Student: The target is NirD, the nitrite reductase small subunit from Bacillaceae.

Target sequence: MFKTITRIPVAHYSNLKERKGFSIKIDQIEIALFKLSNGKIFAIENRSPIPKGGVLSKGIINGEYLYCPVYDLKISLADGKVQEPESGKVRTFKVEIKENIVFIVL

Starting binder: QKELEKLLKAKKEFQNYIMAIAAYLLLKLQQGQQQQQQQLTELERIILEIAKAYFKDPEAGEKLFKQSGITIEDMKAFAEKNGISIEQN

Structure prediction before any mutation:
Amino acid sequence: MFKTITRIPVAHYSNLKERKGFSIKIDQIEIALFKLSNGKIFAIENRSPIPKGGVLSKGIINGEYLYCPVYDLKISLADGKVQEPESGKVRTFKVEIKENIVFIVL
Amino acid sequence: QKELEKLLKAKKEFQNYIMAIAAYLLLKLQQGQQQQQQQLTELERIILEIAKAYFKDPEAGEKLFKQSGITIEDMKAFAEKNGISIEQN
């Protein structure tokens, strides 16, 4: 089956707060955006990689890592990998910015 | 001071909702093309036109929004009905 690639607009770049999560749910998918102090945007699926996990968009950002306070989860924003001693992976999305609009590629 | 804060909050809410609803409508149109064509409702068409104007020129989009008679509460209700939610932490 042929797969279609879609770019969707999700936020104004200038409206995103640094080191604070922004979440948007559309249909069956919820996405968390994080703007770092250097202006770089990361996008991950806003679904905990563990069954009892918290809301990832409410996590704490330090560098390119997301810390989820519920279970002391540490997740790399770059590749979505959960850092030891936990394991798992969170889906990441490609981010494109054009004229103050943040797009993600689905 | 409170009036200014109210206006800035309203502008930011419009920006968030127009973006999210546009994303939803674009995905809906794509899915309709792949399976069966579905037409947008009149409200959906108007919101999408506002969004298209907004992407080209935010001031034009905001002007069209004001002229449309659609309120931010209408957009929020649309979002809630269609499973769209937004949160800035």
């Amino acid at each position: 089956m042929f797969k279609t690639i879609t770019r969707i607009p999700v936020a104004h770049y200038s409206n995103l707060k640094e080191r604070k999560g922004f979440s948007i749910k559309i249909d069956q998918i919820e996405i968390a955006l994080f703007k770092l102090s250097n202006g770089k945007i990361f996008a991950i699926e806003n679904r905990s990689p563990i069954p009892k996990g918290g809301v990832l968009s409410k996590g704490i950002i330090n560098g390119e890592y997301l810390y989820c306070p519920v279970y002391d989860l540490k997740i790399s924003l770059a590749d979505g990998k959960v850092q030891e001693p936990e394991s798992g992976k969170v889906r990441t999305f490609k981010v494109e910015i054009k004229e103050n609009i943040v797009f993600i590629v689905l | 001071q409170k009036e200014l804060e109210k206006l800035l909050k309203a502008k930011k809410e419009f920006q968030n909702y127009i973006m999210a609803i546009a994303a939803y409508l674009l995905l809906k149109l794509q899915q309709g093309q792949q399976q069966q064509q579905q037409q947008l409702t009149e409200l959906e068409r108007i919101i999408l036109e506002i969004a298209k104007a907004y992407f080209k020129d935010p001031e034009a989009g905001e002007k069209l929004f004001k002229q449309s008679g659609i309120t931010i509460e209408d957009m929020k209700a649309f979002a809630e009905k269609n499973g769209i939610s937004i949160e800035q932490n």

Tutor: All structures and outcomes here are predicted by a model, with no binding measured.

Student: What does A23S do in the first round?

Tutor: The score is about level. Ala23, in the binder's first helix, packs against the target's Ile8 and Pro9. Serine keeps the Ile8 contact and trades packing on Pro9 for a hydrogen bond to its backbone, while binder Gln30 stops packing on target Thr6. The gains and losses may cancel, and the starting sequence remains the working design.

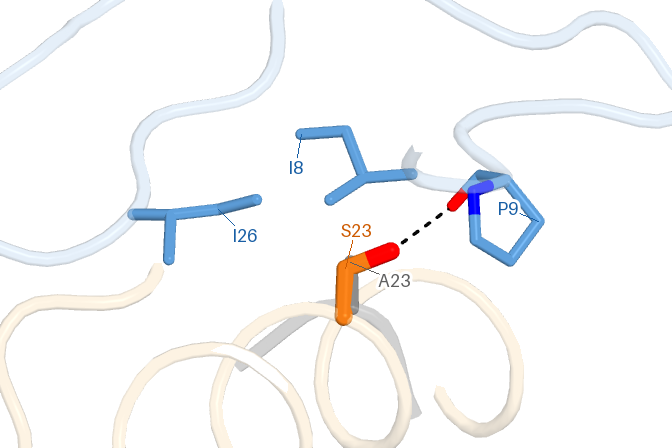
A23S beside the target's Ile8, Pro9 and Ile26, with the old side chain gray, the new one orange and target residues blue. Each close-up shows one of several predicted models, with close polar atoms joined by dashes; the text goes by what most predictions agree on, which may be fewer bonds.

Student: What about Y24F/L27Q/E87D/N89R?

Tutor: The modelled interface deteriorates sharply, and the binder cannot be placed reliably. In the working design, helix residues Tyr24 and Leu27 cover the target's Ile26, Ile8 and Leu106. Binder Glu87 pairs its backbone with target Ser23 and forms a salt bridge with Lys58, against which binder Asn89 also packs. A shorter acid might miss that lysine and arginine might repel it, but no mutation is tested alone.

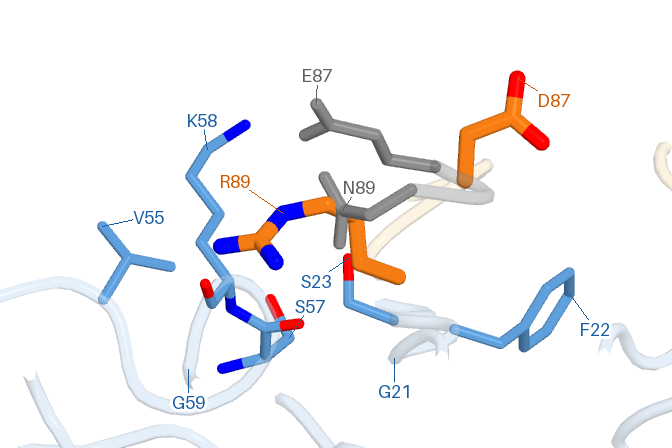
N89R and E87D overlaid on the earlier pose, near the target's Gly21, Ser23, Ser57 and Lys58.

Student: And A20F?

Tutor: It is far inferior by the score. Binder Ala20, in the first helix, sits against target Ile24, and with phenylalanine no dependable complex emerges. The likely reason is that the helix lies too close to the target here to admit a ring.

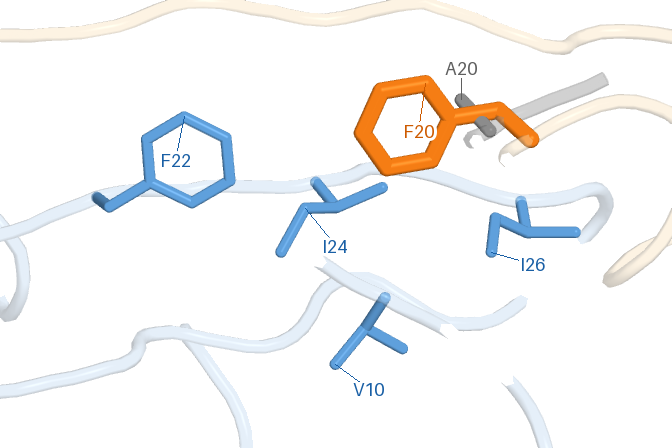
A20F among the target's Val10, Phe22, Ile24 and Ile26.

Student: How does A23M fare?

Tutor: The modelled interaction gets weaker. Methionine keeps target Ile8 and reaches Val10 and Ile26, but loses Pro9. Elsewhere, binder Ile84 gains target Ile26, while binder Lys12 leaves target Asn15. The longer side chain may nudge the helix out of place, so extra hydrophobic contact is no guarantee of a better fit.

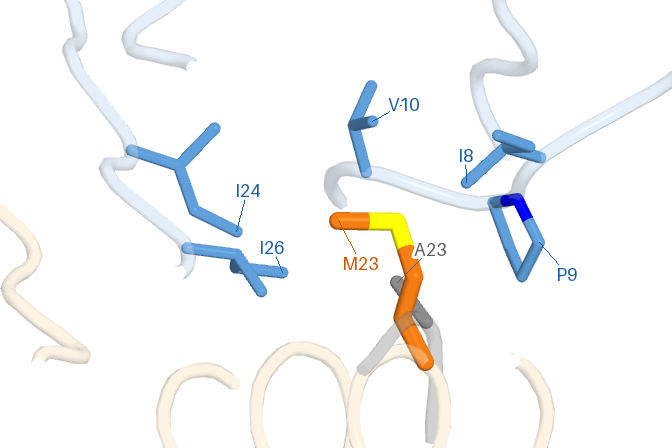
A23M with the target's Ile8, Pro9, Val10 and Ile26.

Student: What happens with A20D/Y24R/Q34S/F55Y?

Tutor: The design is much inferior by the score, and its placement is uncertain. Charges replace binder Ala20 and Tyr24, which lie on the target's Ile24 and Ile26. Phe55, in the binder's second helix, packs on target Pro9 and Ile101, while the loop residue Gln34 only grazes target Thr4. Burying aspartate at position 20 is a plausible cost, though unproven.

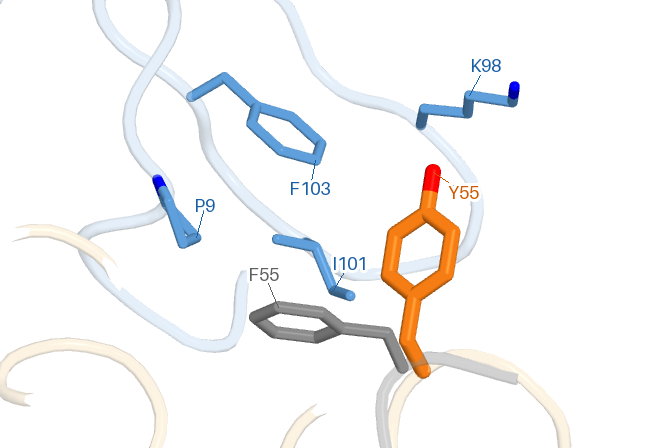
F55Y overlaid on the earlier pose, near the target's Pro9, Ile101 and Phe103.

Student: What does Q88D give?

Tutor: A weaker modelled interaction. Gln88, on the binder's strand, packs against the target's Lys17 and Phe22 and hydrogen bonds to the backbone of Gly21. Aspartate retains only Phe22. It is shorter and has no amide to donate a hydrogen bond, which may outweigh any attraction to the lysine.

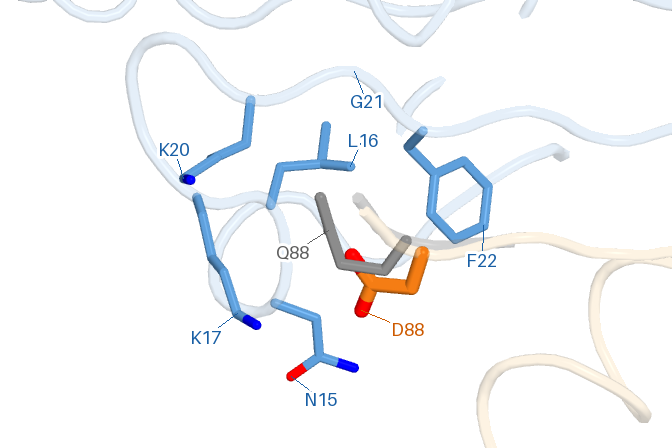
Q88D beside the target's Lys17, Gly21 and Phe22.

Student: And M19L?

Tutor: The modelled interface improves, and this becomes the working design. Met19, in the binder's first helix, covers target residues Pro9 through His12, plus Ile101. Leucine keeps all but Val10, and binder Gln30 stops packing on target Thr6. Those contacts don't explain the gain. Perhaps leucine, which suits helices and is less flexible, settles more readily onto this patch.

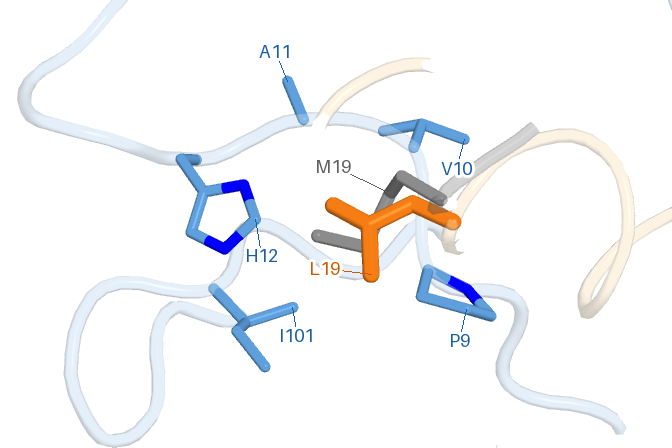
M19L against the target's Pro9, Val10, Ala11, His12 and Ile101.

Student: How about Q88M?

Tutor: By the score it is inferior. Binder Gln88 now hydrogen bonds to the backbones of both target Lys17 and Gly21. Methionine loses those bonds and the packing on Lys17, keeping only Phe22. Since it has roughly glutamine's reach, this result and Q88D together suggest that the amide matters.

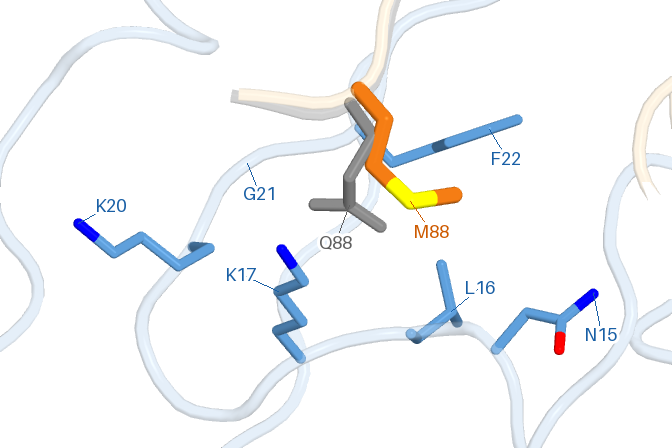
Q88M beside the target's Lys17, Gly21 and Phe22.

Student: What comes of Q15M/L19I/L27D/Q88A?

Tutor: The modelled interaction gets much weaker, with no trustworthy arrangement of the chains. The binder gives up the Gln15 amide that bonds to target Asn15, along with the Gln88 amide. It also changes the branching at Leu19 and puts a charge where Leu27 meets target Ile8 and Leu106. Any of these could contribute.

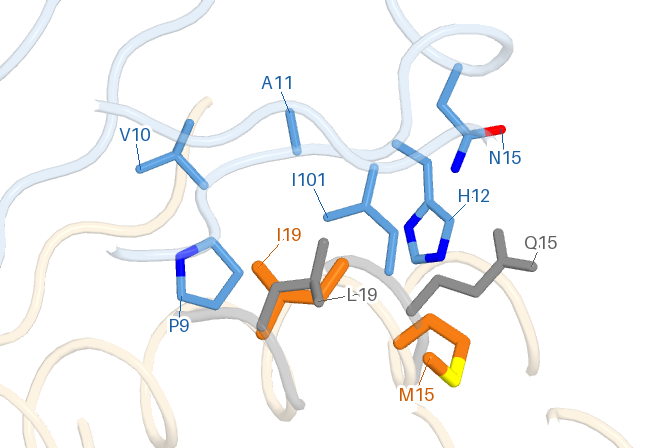
L19I and Q15M overlaid on the earlier pose, near the target's Pro9, His12 and Asn15.

Student: What does A23S do now that Leu19 is present?

Tutor: The modelled interface is essentially as good as before. Serine again holds target Ile8 and swaps packing on Pro9 for a backbone hydrogen bond, while binder Leu19 loses target Ile101. A small polar residue seems tolerated here without being useful, so alanine stays.

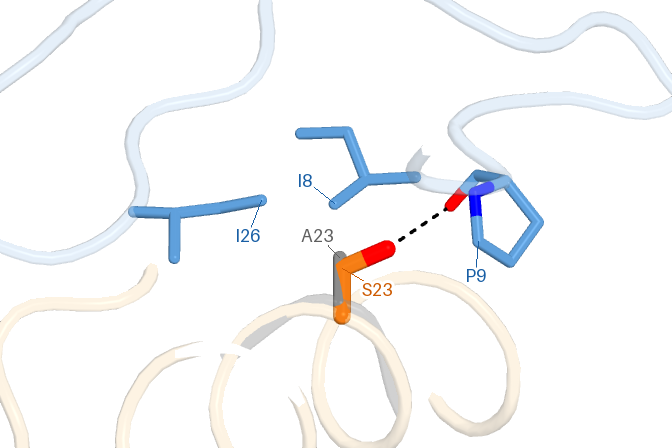
A23S with the target's Ile8, Pro9 and Ile26.

Student: And N16D/L19W/A20E/F55I?

Tutor: That is far inferior by the score, and the model finds no convincing complex. Binder Asn16 only brushes the target's Asn15 and Phe22, and Phe55 lies on its Pro9 and Ile101. Tryptophan may crowd the patch under Leu19, and glutamate brings bulk and charge against target Ile24, but their effects cannot be separated.

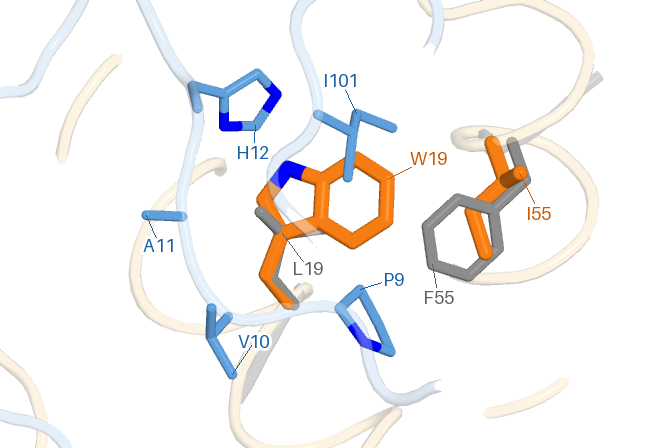
L19W and F55I overlaid on the earlier pose, near the target's Pro9, His12 and Ile101.

Student: What about L19I/A23L/E87P/Q88A?

Tutor: The modelled interface deteriorates badly, leaving the binder's position unresolved. Both helix mutations reshape side chains that touch target Pro9. On the strand, proline lacks the backbone NH used in pairing and cannot keep Glu87's salt bridge to target Lys58, while alanine removes the Gln88 amide. Either region could be responsible.

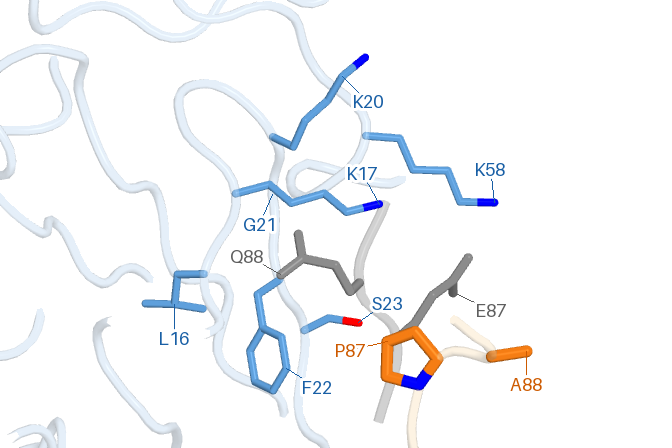
Q88A and E87P overlaid on the earlier pose, near the target's Lys17, Phe22, Ser23 and Lys58.

Student: How does Y24D/Q30R/Q31N/F55I turn out?

Tutor: The modelled interaction gets stronger, and all four mutations enter the working design. Binder Asp24 still packs on target Ile26 and adds a hydrogen bond to the backbone of target Asp27. Where Gln30 bonded to target Thr6, Arg30 bonds to the backbones of Lys3 and Ile5 and packs on Ile5 and Leu106. Its long stem and hydrogen-donating tip seem well suited to that mixed surface. Binder Asn31 preserves glutamine's bond to target Asp27, whereas Ile55 makes no lasting contact, giving up target Pro9 and Ile101.

The first helix also rearranges its packing. Binder Ala23 moves from target Ile8 and Pro9 to Ile26, which Leu27 now touches too. Binder Leu26 picks up target Pro9, and Leu19 loses Ile101. The new backbone bonds may help, but the credit belongs to the set.

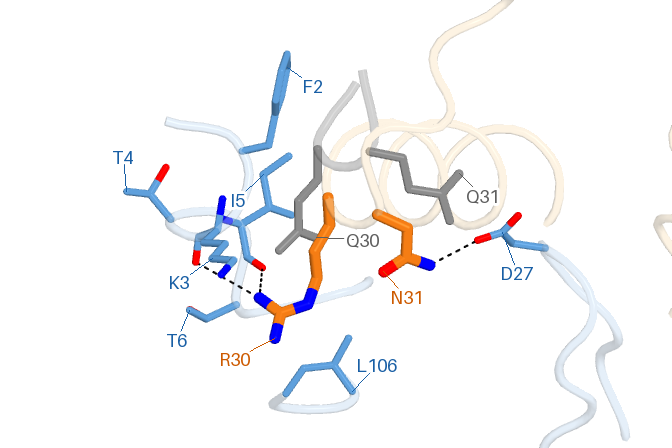
Q30R and Q31N near the target's Lys3, Ile5, Thr6, Asp27 and Leu106.

Student: What does Q15H do?

Tutor: It makes the modelled interaction far weaker. Binder Gln15 packs on target His12 and hydrogen bonds to Asn15. Histidine keeps the packing but bonds to His12 instead. Farther along the helix, binder Ala23 swaps target Ile26 for Pro9, Lys28 leaves target Asp27, and Leu19 gains target Val10. Losing the Asn15 link may unsettle the helix, although these shifts hardly explain so large a drop.

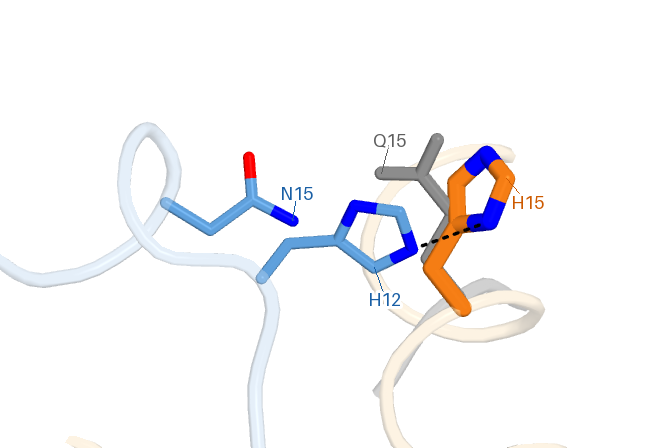
Q15H beside the target's His12 and Asn15.

Student: And K12R/A23L/K28M/L29R?

Tutor: By the score it is greatly inferior, with no reliable docking. In the working design, binder Lys12 touches target Asn15, Ala23 meets Ile26, Lys28 lies against Asp27 and Leu29 against Phe2. Crowding at position 23, removing a positive charge beside an acid, or placing one beside an aromatic ring in place of leucine could each play a part.

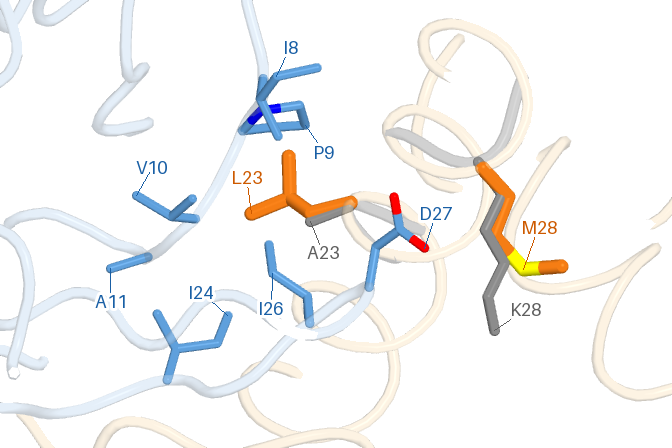
A23L and K28M overlaid on the earlier pose, near the target's Ile8, Ile26 and Asp27.

Student: What is the result of P58I?

Tutor: The modelled interface deteriorates severely, and the placement becomes doubtful. Pro58, in the binder's third helix, has no persistent contact with the target, so contacts offer no explanation. Proline often helps start a helix, and it may support the binder's own fold here.

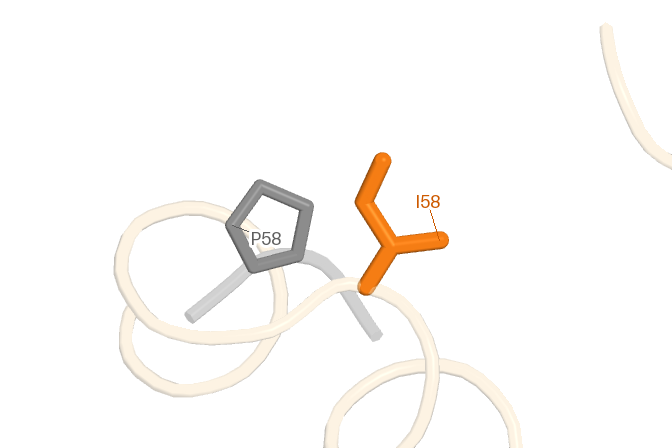
P58I overlaid on the earlier pose, with no target residue close enough to draw.

Student: How about A23Y/L27R/K28P/Y54E?

Tutor: The modelled interaction is much weaker, and no clear binding arrangement appears. Tyrosine adds bulk against target Ile26, and arginine replaces the binder leucine spanning target Ile8, Ile26 and Asp27. Proline could kink the first helix, while Y54E removes the hydroxyl that bonds to target His12. The round cannot rank these possible costs.

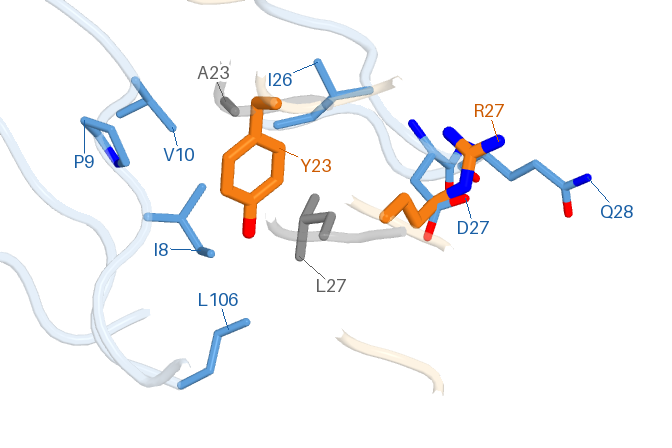
A23Y and L27R overlaid on the earlier pose, near the target's Ile8, Ile26 and Asp27.

Student: And A23V/L29M/Y54F/I86L?

Tutor: It is far inferior by the score, again without a credible complex. Binder Ala23, Leu29 and Ile86 pack on target Ile26, Phe2 and the Phe22/Ile24 pair, respectively. Their replacements stay hydrophobic but change shape, and phenylalanine cannot make Tyr54's hydrogen bond to target His12. Together, even these conservative swaps seem to upset the fit.

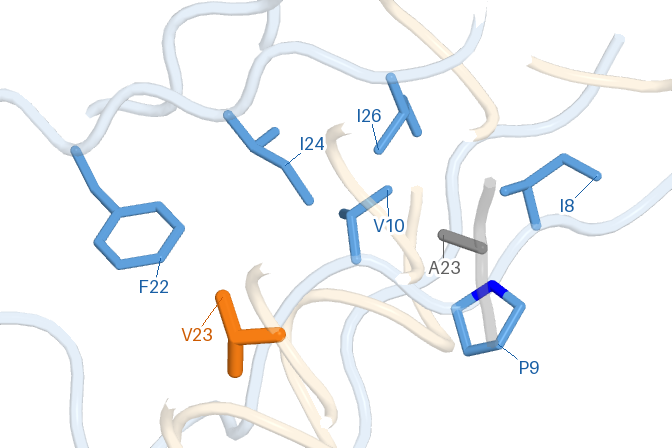
A23V overlaid on the earlier pose, near the target's Ile8, Val10, Ile24 and Ile26.

Student: What does L26E/R30L/E87R/Q88F do?

Tutor: The modelled interface deteriorates greatly, and the binder's location is uncertain. Glutamate puts a charge where binder Leu26 covers target Ile5 and Pro9. Leucine and phenylalanine cannot reproduce the hydrogen bonds that the Arg30 and Gln88 side chains make to the target's backbone. Arginine at 87 would face target Lys58 with a like charge. The individual effects remain unknown.

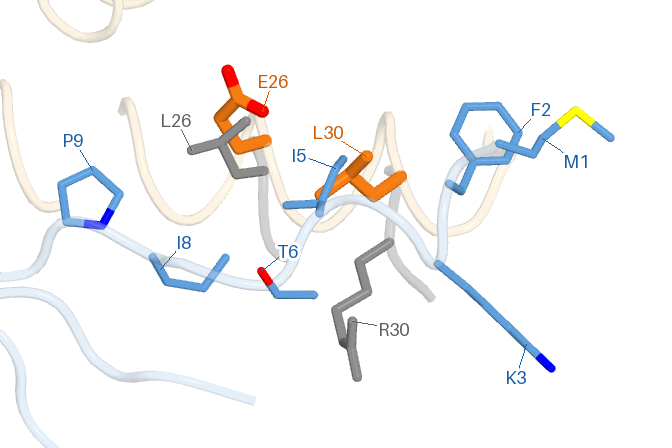
R30L and L26E overlaid on the earlier pose, near the target's Lys3, Ile5 and Pro9.

Student: Which design is best overall?

Tutor: The one carrying M19L/Y24D/Q30R/Q31N/F55I. It is far superior to the start by the score, and its interface is predicted with confidence.

Its sequence is: QKELEKLLKAKKEFQNYILAIAADLLLKLRNGQQQQQQQLTELERIILEIAKAYIKDPEAGEKLFKQSGITIEDMKAFAEKNGISIEQN

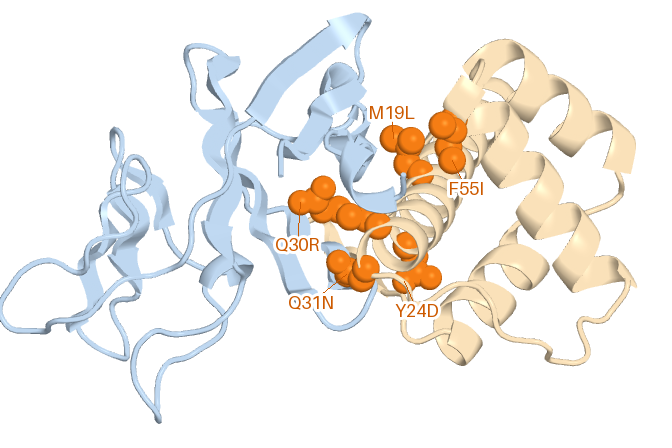
The whole final complex, with the target pale blue, the binder pale orange and side chains that differ from the start as orange spheres.

Student: What does this target want from a binder?

Tutor: The predictions favor a close-fitting helix together with a paired strand. On the helix, they favor leucine at binder position 19, over target Pro9, Ala11 and His12, and small residues at 20 and 23, against target Ile24 and Ile26. Gln15 links to target Asn15, with the second helix's Tyr54 bonding to His12. Binder leucines 26, 27 and 29 cover the target's Ile5, Pro9, Ile8, Ile26 and Phe2. Asp24, Arg30 and Asn31 supply hydrogen bonds to target Asp27, Lys3 and Ile5, though they are supported only as a group with Ile55.

The binder's strand pairs through Ser85 and Glu87 with target Lys25 and Ser23, and Asn89 continues the pairing to Gly21. The favored design keeps hydrophobic Ile86 on target Phe22 and Ile24, an acid at 87 for target Lys58, and glutamine at 88 for the backbone of target Lys17 and Gly21.

The single mutations argue against bulk at binder positions 20 and 23, and against replacing Gln15, Gln88 or Pro58. Less certainly, the combined mutations warn against charges in place of the packing leucines and against proline within the binding helix or strand.